The target is bacterial molybdopterin synthase catalytic subunit 1, and the binder is a 93-residue minibinder. The structures and effects described here are a structural model's predictions, plausible but untested by experiment.

Target sequence: MEPVIQITREPLNREALLAAVAAPEVGGIVIFEGVVRNHARGKQIRYLEYDAYPEMAEQQIRRIVEEARQRWGAERVAVAHRLGRVEIGEASVIIVVATPHRAEAFEACRYIIDTLKTTVPIWKKEVSLDGEAWVEG

Starting binder: GALVKVFRPKKLQSFWMDLFLSLKELDESKGEIKEAILTFYLPLSKEEDAEYIKEMIKQLLKQKGYKEFKVDVERKSENEFKFSVVVKKKEEV

Predicted starting complex, target first:
Amino acid sequence: MEPVIQITREPLNREALLAAVAAPEVGGIVIFEGVVRNHARGKQIRYLEYDAYPEMAEQQIRRIVEEARQRWGAERVAVAHRLGRVEIGEASVIIVVATPHRAEAFEACRYIIDTLKTTVPIWKKEVSLDGEAWVEG
Amino acid sequence: GALVKVFRPKKLQSFWMDLFLSLKELDESKGEIKEAILTFYLPLSKEEDAEYIKEMIKQLLKQKGYKEFKVDVERKSENEFKFSVVVKKKEEV
């Protein structure tokens, strides 16, 4: 199946992403959600603002997912990343990996999020009580 | 005049952020600043990866509406490439 890759300014929809990878042959589903916390790097966070090169980010995420498919046979993957203002407690990224057996789902999901956070052109502004600063996503 | 910067990002994500902020500064600059001259030292070992990034930079600049730019890449060591990006400020509309 084609992976679902979504870069959007709208709130992320976990249930829609789960439904997109559902299949009778799936026996393991791993979900990673990156959720905005109320503190970071010693500061109290009011909210995060995500920015990106959206077209390039989608292209790079698609390559990462293809790499995971080649390595672990992860055929059913959904990745969504939010841009713009994200409130405390809201998800900025959701990754869903659905595989016949659990081991590949864990491995692929970990690879996707780790590689996304080091390579993909998505970054954020941390808006705190003391000011604001741009940091890696 | 020119906006001149040198970066040594440890990750590709940091590289993309540094490029983004530099282009933003160029576009927002006043007075006689007419171009940016940006140097990035990236921790890459394969020429294929360096060429891929070079093409991605060119595509990004075109997509963002920059008309005049030059992107060059040069291996500096077994695990380092120097990227030189020269980009002219956009014409005012």

The binder docks through two helices. In the first, Q13 hydrogen-bonds to the target's backbone, W16 rests on the target's M56 and P121, and M17, F20 and L21 cover a patch around the target's W123 and W134. The second helix lies along the target's Y53, M56, Q60 and R63. Every mutation below is in the binder, and each candidate is built from and compared with the current lead, initially this design.

What does M17F+Q59E do, given that M17 lies against the target's W123, W134 and V135, while the binder's Q59 has no lasting contact?

Result: The calculation favors it, and it becomes the current lead. F17 keeps methionine's partners and adds E136, while E59 only grazes the target's Q59. A flat ring plausibly suits the tryptophans, though either mutation could contribute. The gain comes despite Q13 losing hydrogen bonds to the target's L116 and K117 backbone.

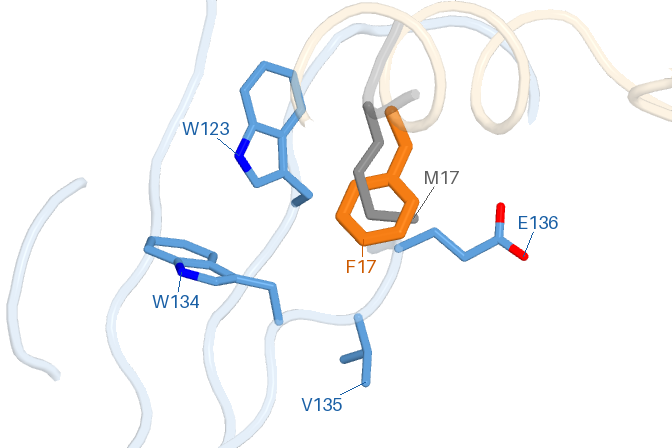
M17F beside the target's W123, W134, V135 and E136, with the old side chain gray, the new one orange and target residues blue. Each close-up shows one of several predicted models, with close polar atoms joined by dashes; only those that persist from model to model count as bonds in the text.

How does Q13W+Y52W fare? Q13 nestles against the target's K117 to T119 and hydrogen-bonds to the backbone of T118 and I122; Y52 hydrogen-bonds to the target's R63.

Result: It is expected to be a much weaker binder. W13 retains only T119, W52 makes glancing contacts, and neighboring L12 loses its hold. Bulk seems a poor substitute for well-placed hydrogen bonds.

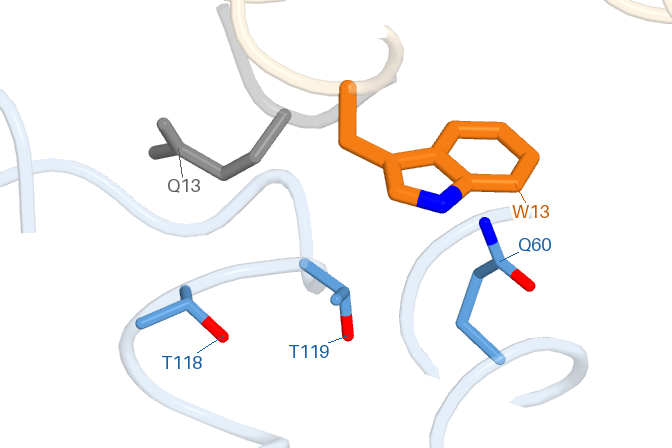
Q13W with the target's Q60, T118 and T119, the old binder laid onto the new pose.

L19 brushes the target's Y53, and L60 sits against its Y53 and M56. What follows from L19A+L60H?

Result: The calculation disfavors it. A19 has no steady partner, H60 loses M56, and the binder's F20 and K64 come away from Y53. Polar histidine may fit this greasy spot less well.

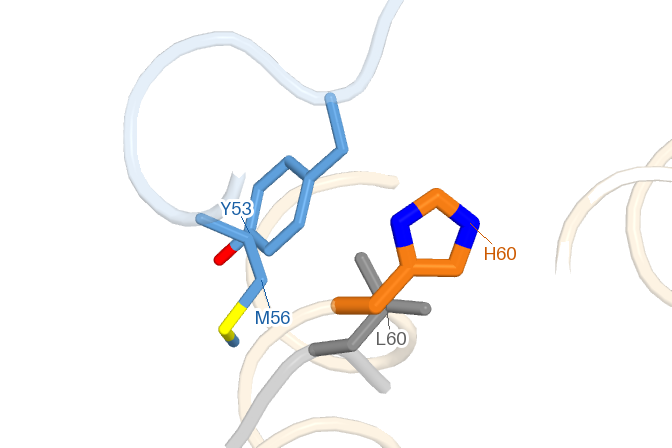
L60H with the target's Y53 and M56.

Consider W16F+F17K. W16 touches the target's M56 and P121 and hydrogen-bonds to its T119 backbone, while F17 covers the tryptophan patch. What would you expect?

Result: It is heavily disfavored, and the model cannot place the binder reliably. Phenylalanine lacks tryptophan's NH donor, and lysine brings charge to a largely nonpolar surface; either could be responsible.

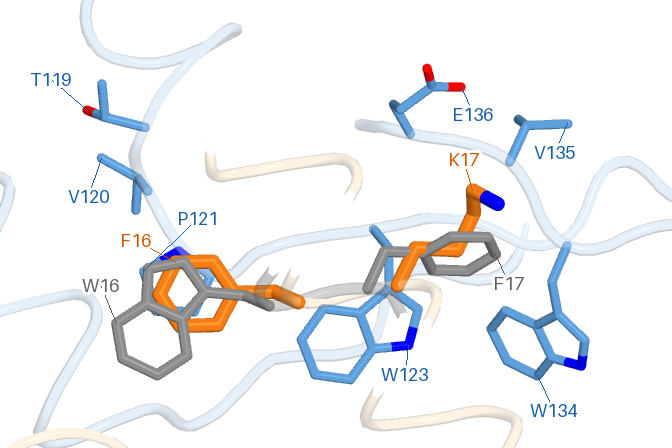
W16F and F17K with the target's T119, V120, P121, W123, W134, V135 and E136.

What about L19R+Y52R, replacing a light touch on the target's Y53 and the hydrogen bond to its R63?

Result: Predicted binding is far weaker. R19 finds no partner, R52 sits near the equally positive R63, and the binder shifts, losing L12's backbone bond to the target's T118. Charge repulsion is a likely contributor.

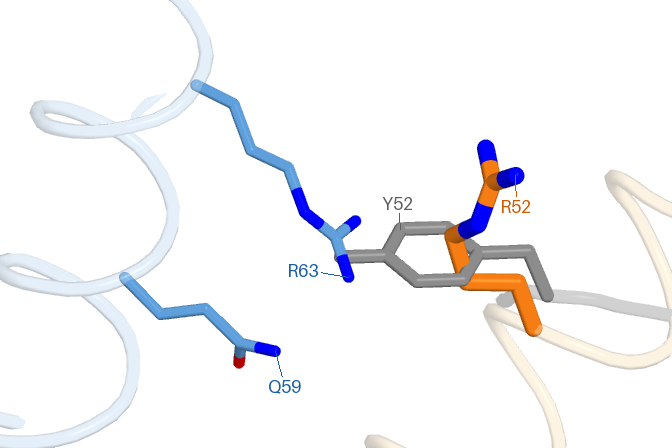
Y52R with the target's Q59 and R63.

F17 rests on the target's W123 and W134, and L23 skims its Y53. How does F17N+L23I compare?

Result: The calculation strongly disfavors it and yields no trustworthy docking. Small, polar asparagine would probably leave the tryptophans poorly covered, although L23I may share the blame.

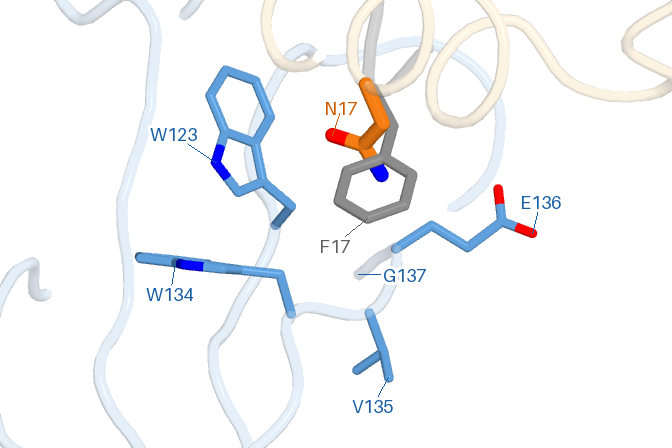
F17N with the target's W123 and W134 to G137, the variant laid onto the earlier design's pose.

What is the effect of F20I+L21M, where F20 spans the target's Y53, W123 and W134, and L21 just reaches W134?

Result: A much weaker binder is expected, with its placement uncertain. Isoleucine is hydrophobic but may be too short to bridge these aromatic side chains.

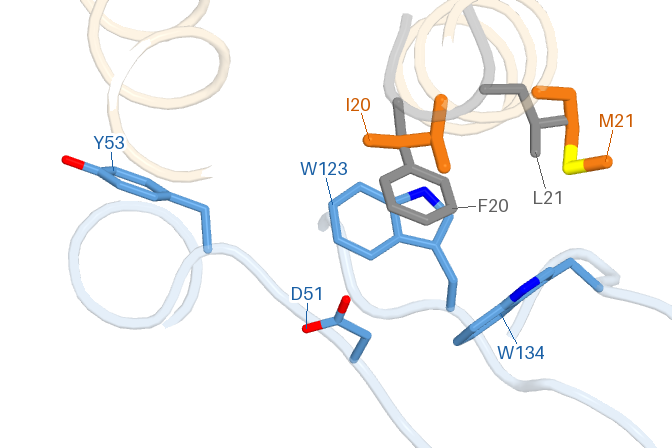
F20I and L21M with the target's D51, Y53, W123 and W134.

F17Y+K64H adds a hydroxyl to the ring on the target's tryptophans and replaces a lysine lying along its Y53. Which way does it go?

Result: It is sharply disfavored, with no dependable bound arrangement to inspect. The hydroxyl may be hard to accommodate, or histidine may serve Y53 poorly.

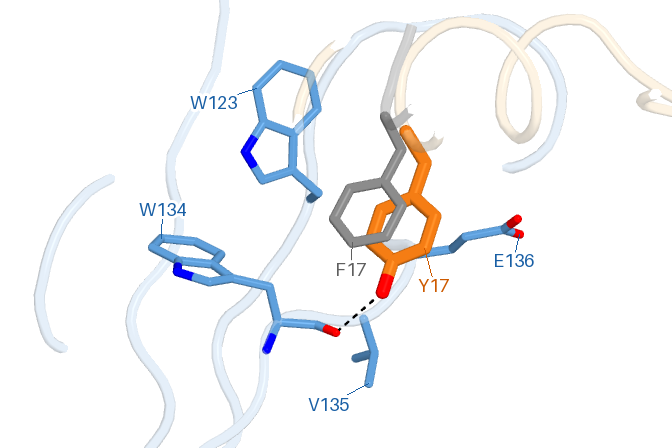
F17Y with the target's W123, W134, V135 and E136.

The binder's K11 leans on the target's T118, and its Q63 grazes the target's E55. What comes of K11W+Q63Y?

Result: The calculation disfavors it by a wide margin. Y63 reaches the target's Y53 and P54, but W11 hardly meets T118, and the binder's F20, Y52 and M56 lose contact with Y53, R63 and Q60, respectively. The larger rings may disturb how the helices seat.

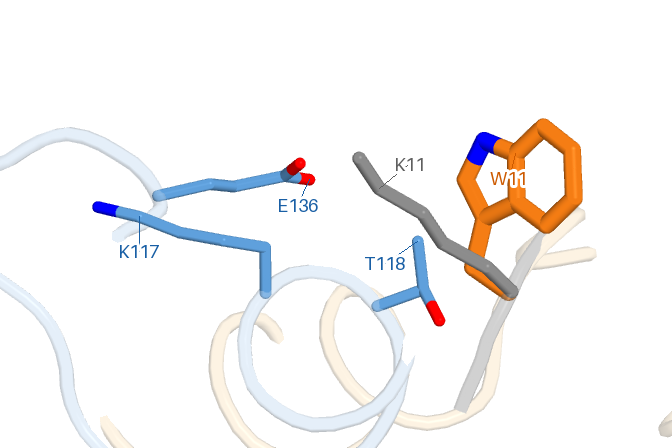
K11W with the target's K117, T118 and E136.

How about L12R+K24E? L12 touches the target's T119 and makes a backbone bond to T118, while K24 brushes its W134.

Result: This candidate is expected to bind more weakly. R12 preserves leucine's contacts and E24 has none, yet W16 loses its bond to T119 and F20 leaves Y53. Why these indirect losses occur is unclear.

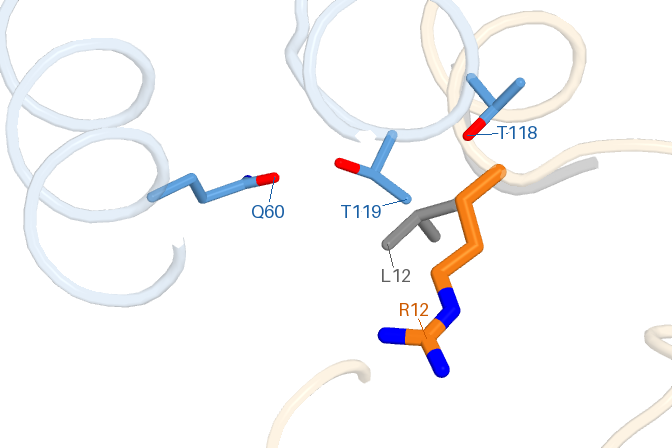
L12R with the target's Q60, T118 and T119.

What happens with Q13L+F20L, which puts leucines at the glutamine bonded to the target's I122 backbone and the ring between its Y53, W123 and W134?

Result: It is strongly disfavored, and no credible complex emerges. Leucine offers neither side-chain hydrogen bonds nor an aromatic face, so both mutations are suspects.

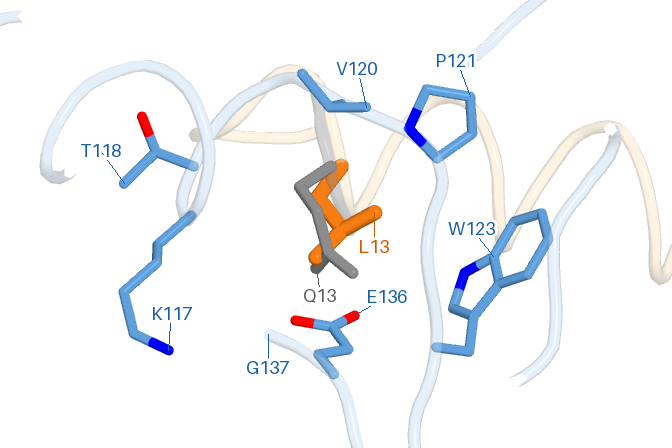
Q13L with the target's K117, T118, V120, P121, W123, E136 and G137.

F17R+Y52F changes the ring on the target's tryptophan patch and removes the hydroxyl from the tyrosine bonded to its R63. What is your guess?

Result: Expect a far weaker binder. R17 touches W123, V135 and E136 but misses W134, and F52 leaves R63, only skimming Q60. Both losses probably matter.

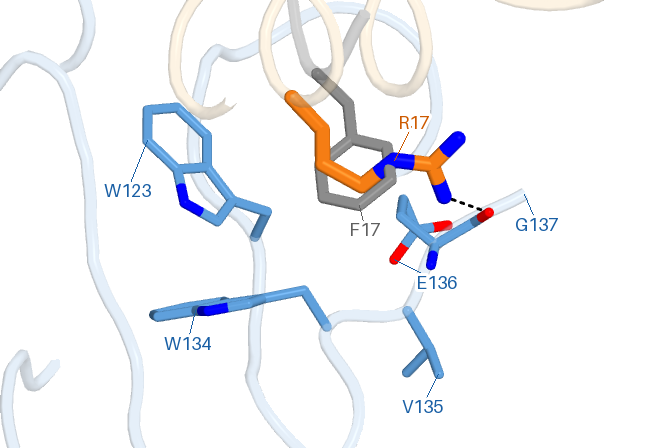
F17R with the target's W123 and W134 to G137.

Where does L23I+Y52L land, given L23's faint contact with the target's Y53 and Y52's bond to its R63?

Result: The calculation disfavors it. I23 loses its contact, F20 slips off Y53, and L52 scarcely reaches R63. That arginine appears to prefer a partner that can accept a hydrogen bond.

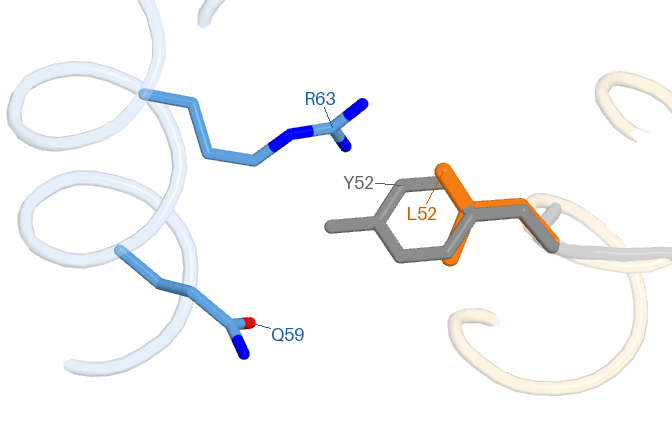
Y52L with the target's Q59 and R63.

And K11N+Y52E, replacing the lysine against the target's T118 and the tyrosine bonded to its R63?

Result: It is expected to be a stronger binder and becomes the current lead. N11 keeps the T118 contact, while E52 forms a salt bridge with R63. Pairing opposite charges is the likeliest explanation, though N11 may help too.

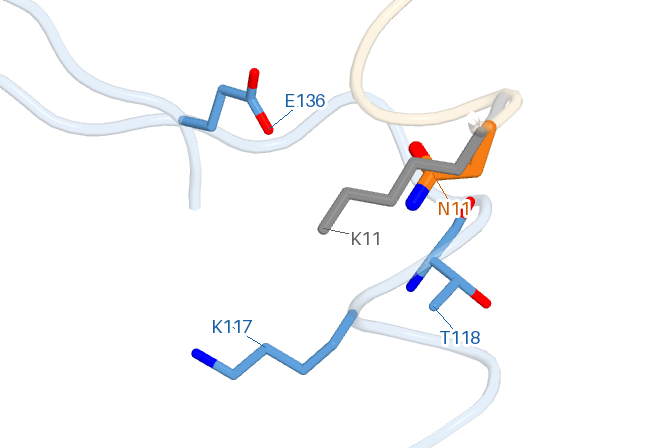
K11N with the target's K117, T118 and E136.

In the current lead, K10 grazes the target's E136 and F20 lies on its W123 and W134. What does K10Q+F20Y bring?

Result: It is disfavored by the calculation. Y20 hydrogen-bonds to the target's D51 and touches Y53 and W123, but gives up W134. Q10 loses its contact, and W16 loses its bond to T119. The new hydrogen bond apparently does not repay these losses.

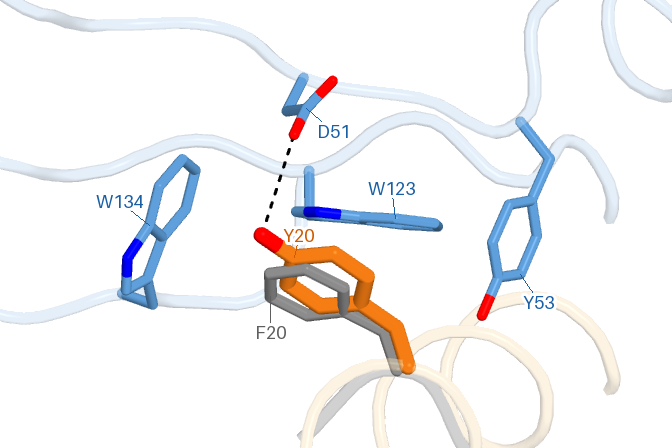
F20Y with the target's D51, Y53, W123 and W134.

How does F17I+K24V do, when F17 covers the target's tryptophans and K24 sits at the fringe of W134?

Result: Much weaker binding is expected. I17 keeps W123, V135 and E136, but neither new residue holds W134. Extra hydrogen bonds from Q13 to the target's backbone do not rescue it, suggesting that covering W134 matters.

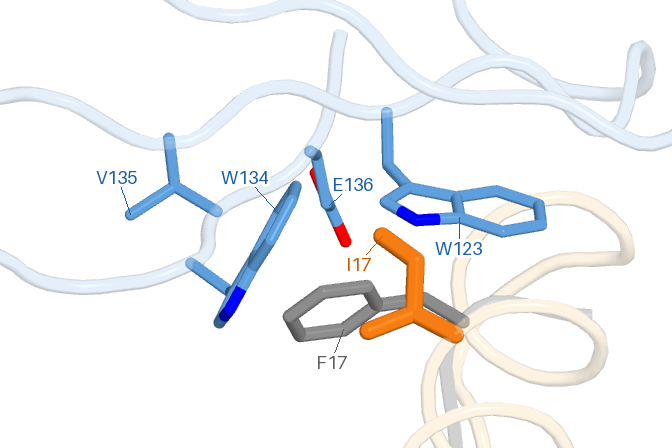
F17I with the target's W123, W134, V135 and E136.

F15 has no regular contact with the target, whereas L60 meets its Y53 and M56. What would F15L+L60I do?

Result: The calculation favors it, making it the current lead. L15 stays off the interface and I60 keeps leucine's partners, while the target's M56 gains the binder's E59 and loses W16. These contacts do not clearly explain the improvement.

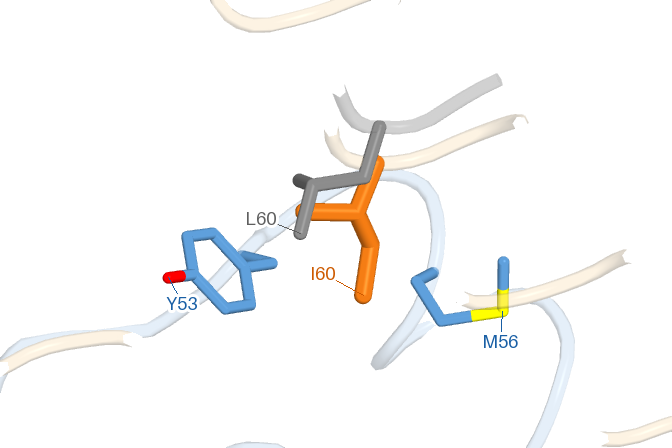
L60I with the target's Y53 and M56.

F20 now has a backbone hydrogen bond with the target's Y53 and rests on W123 and W134, while K64 flanks Y53. What about F20V+K64L?

Result: It is expected to be a much weaker binder. L64 still touches Y53, and V20 meets Y53 and W123, but the hydrogen bond and W134 contact disappear. Valine is probably too small to span the patch.

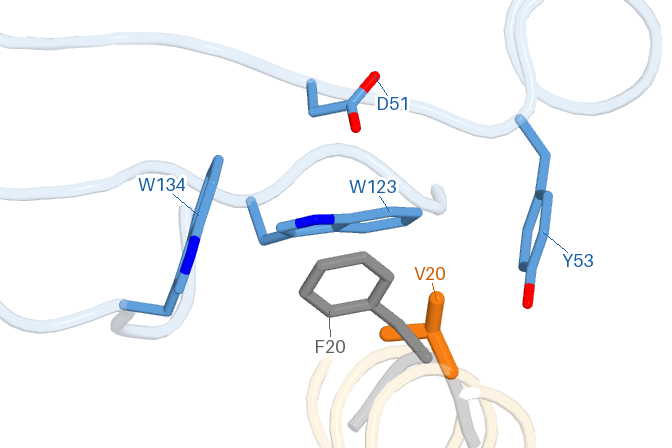
F20V with the target's D51, Y53, W123 and W134.

The binder's D49 grazes the target's R63, and its M56 lies against the target's M56 and Q60. How does D49Q+M56T turn out?

Result: The calculation disfavors it. Q49 loses R63, and T56 keeps the target's M56 but not Q60. Shorter reach and the removal of a negative charge near the arginine may both cost something.

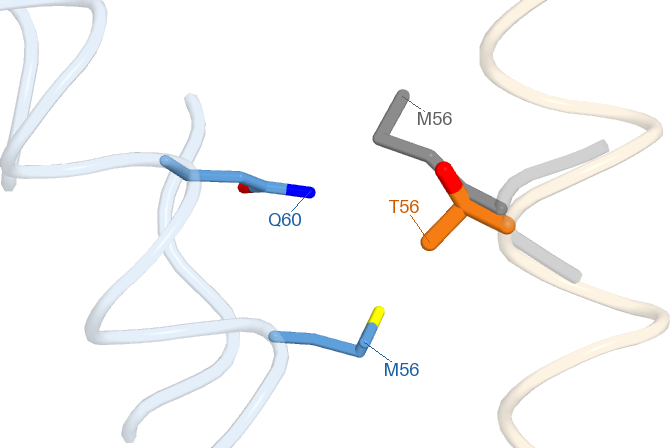
M56T with the target's M56 and Q60.

The best design carries K11N+F15L+M17F+Y52E+Q59E+L60I. It is expected to be a much stronger binder than the start, and its interface is predicted with confidence.

Final binder: GALVKVFRPKNLQSLWFDLFLSLKELDESKGEIKEAILTFYLPLSKEEDAEEIKEMIKEILKQKGYKEFKVDVERKSENEFKFSVVVKKKEEV

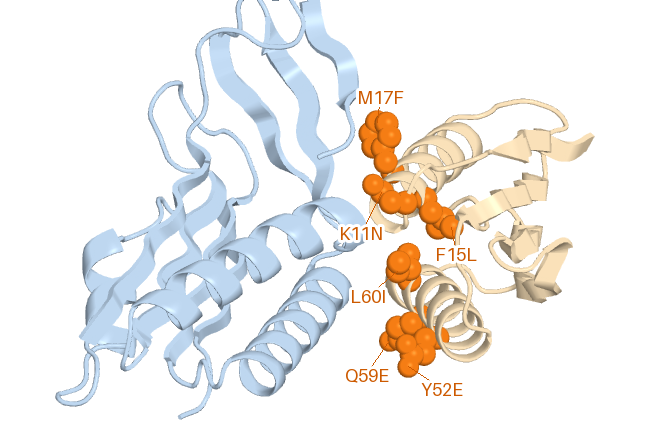
The final complex, with the target pale blue, the binder pale orange and side chains that differ from the start as orange spheres.

Because the mutations came in pairs, lessons about single positions are inferences. The predictions favor phenylalanines at binder positions 17 and 20, covering the target's W123 and W134; candidates with aliphatic, polar, charged or even tyrosine replacements for them all fall behind. They favor keeping Q13 and W16 to hydrogen-bond with the target's backbone at I122 and T119, supported by L12's backbone bond to T118. On the second helix, they favor glutamate at 52 opposite the target's R63, a long methionine at 56, and a branched hydrophobic residue such as isoleucine at 60 against the target's Y53 and M56. They argue against positive charge facing R63, bulky rings at binder positions 11 and 13, and uncovering W134, even in exchange for a new hydrogen bond.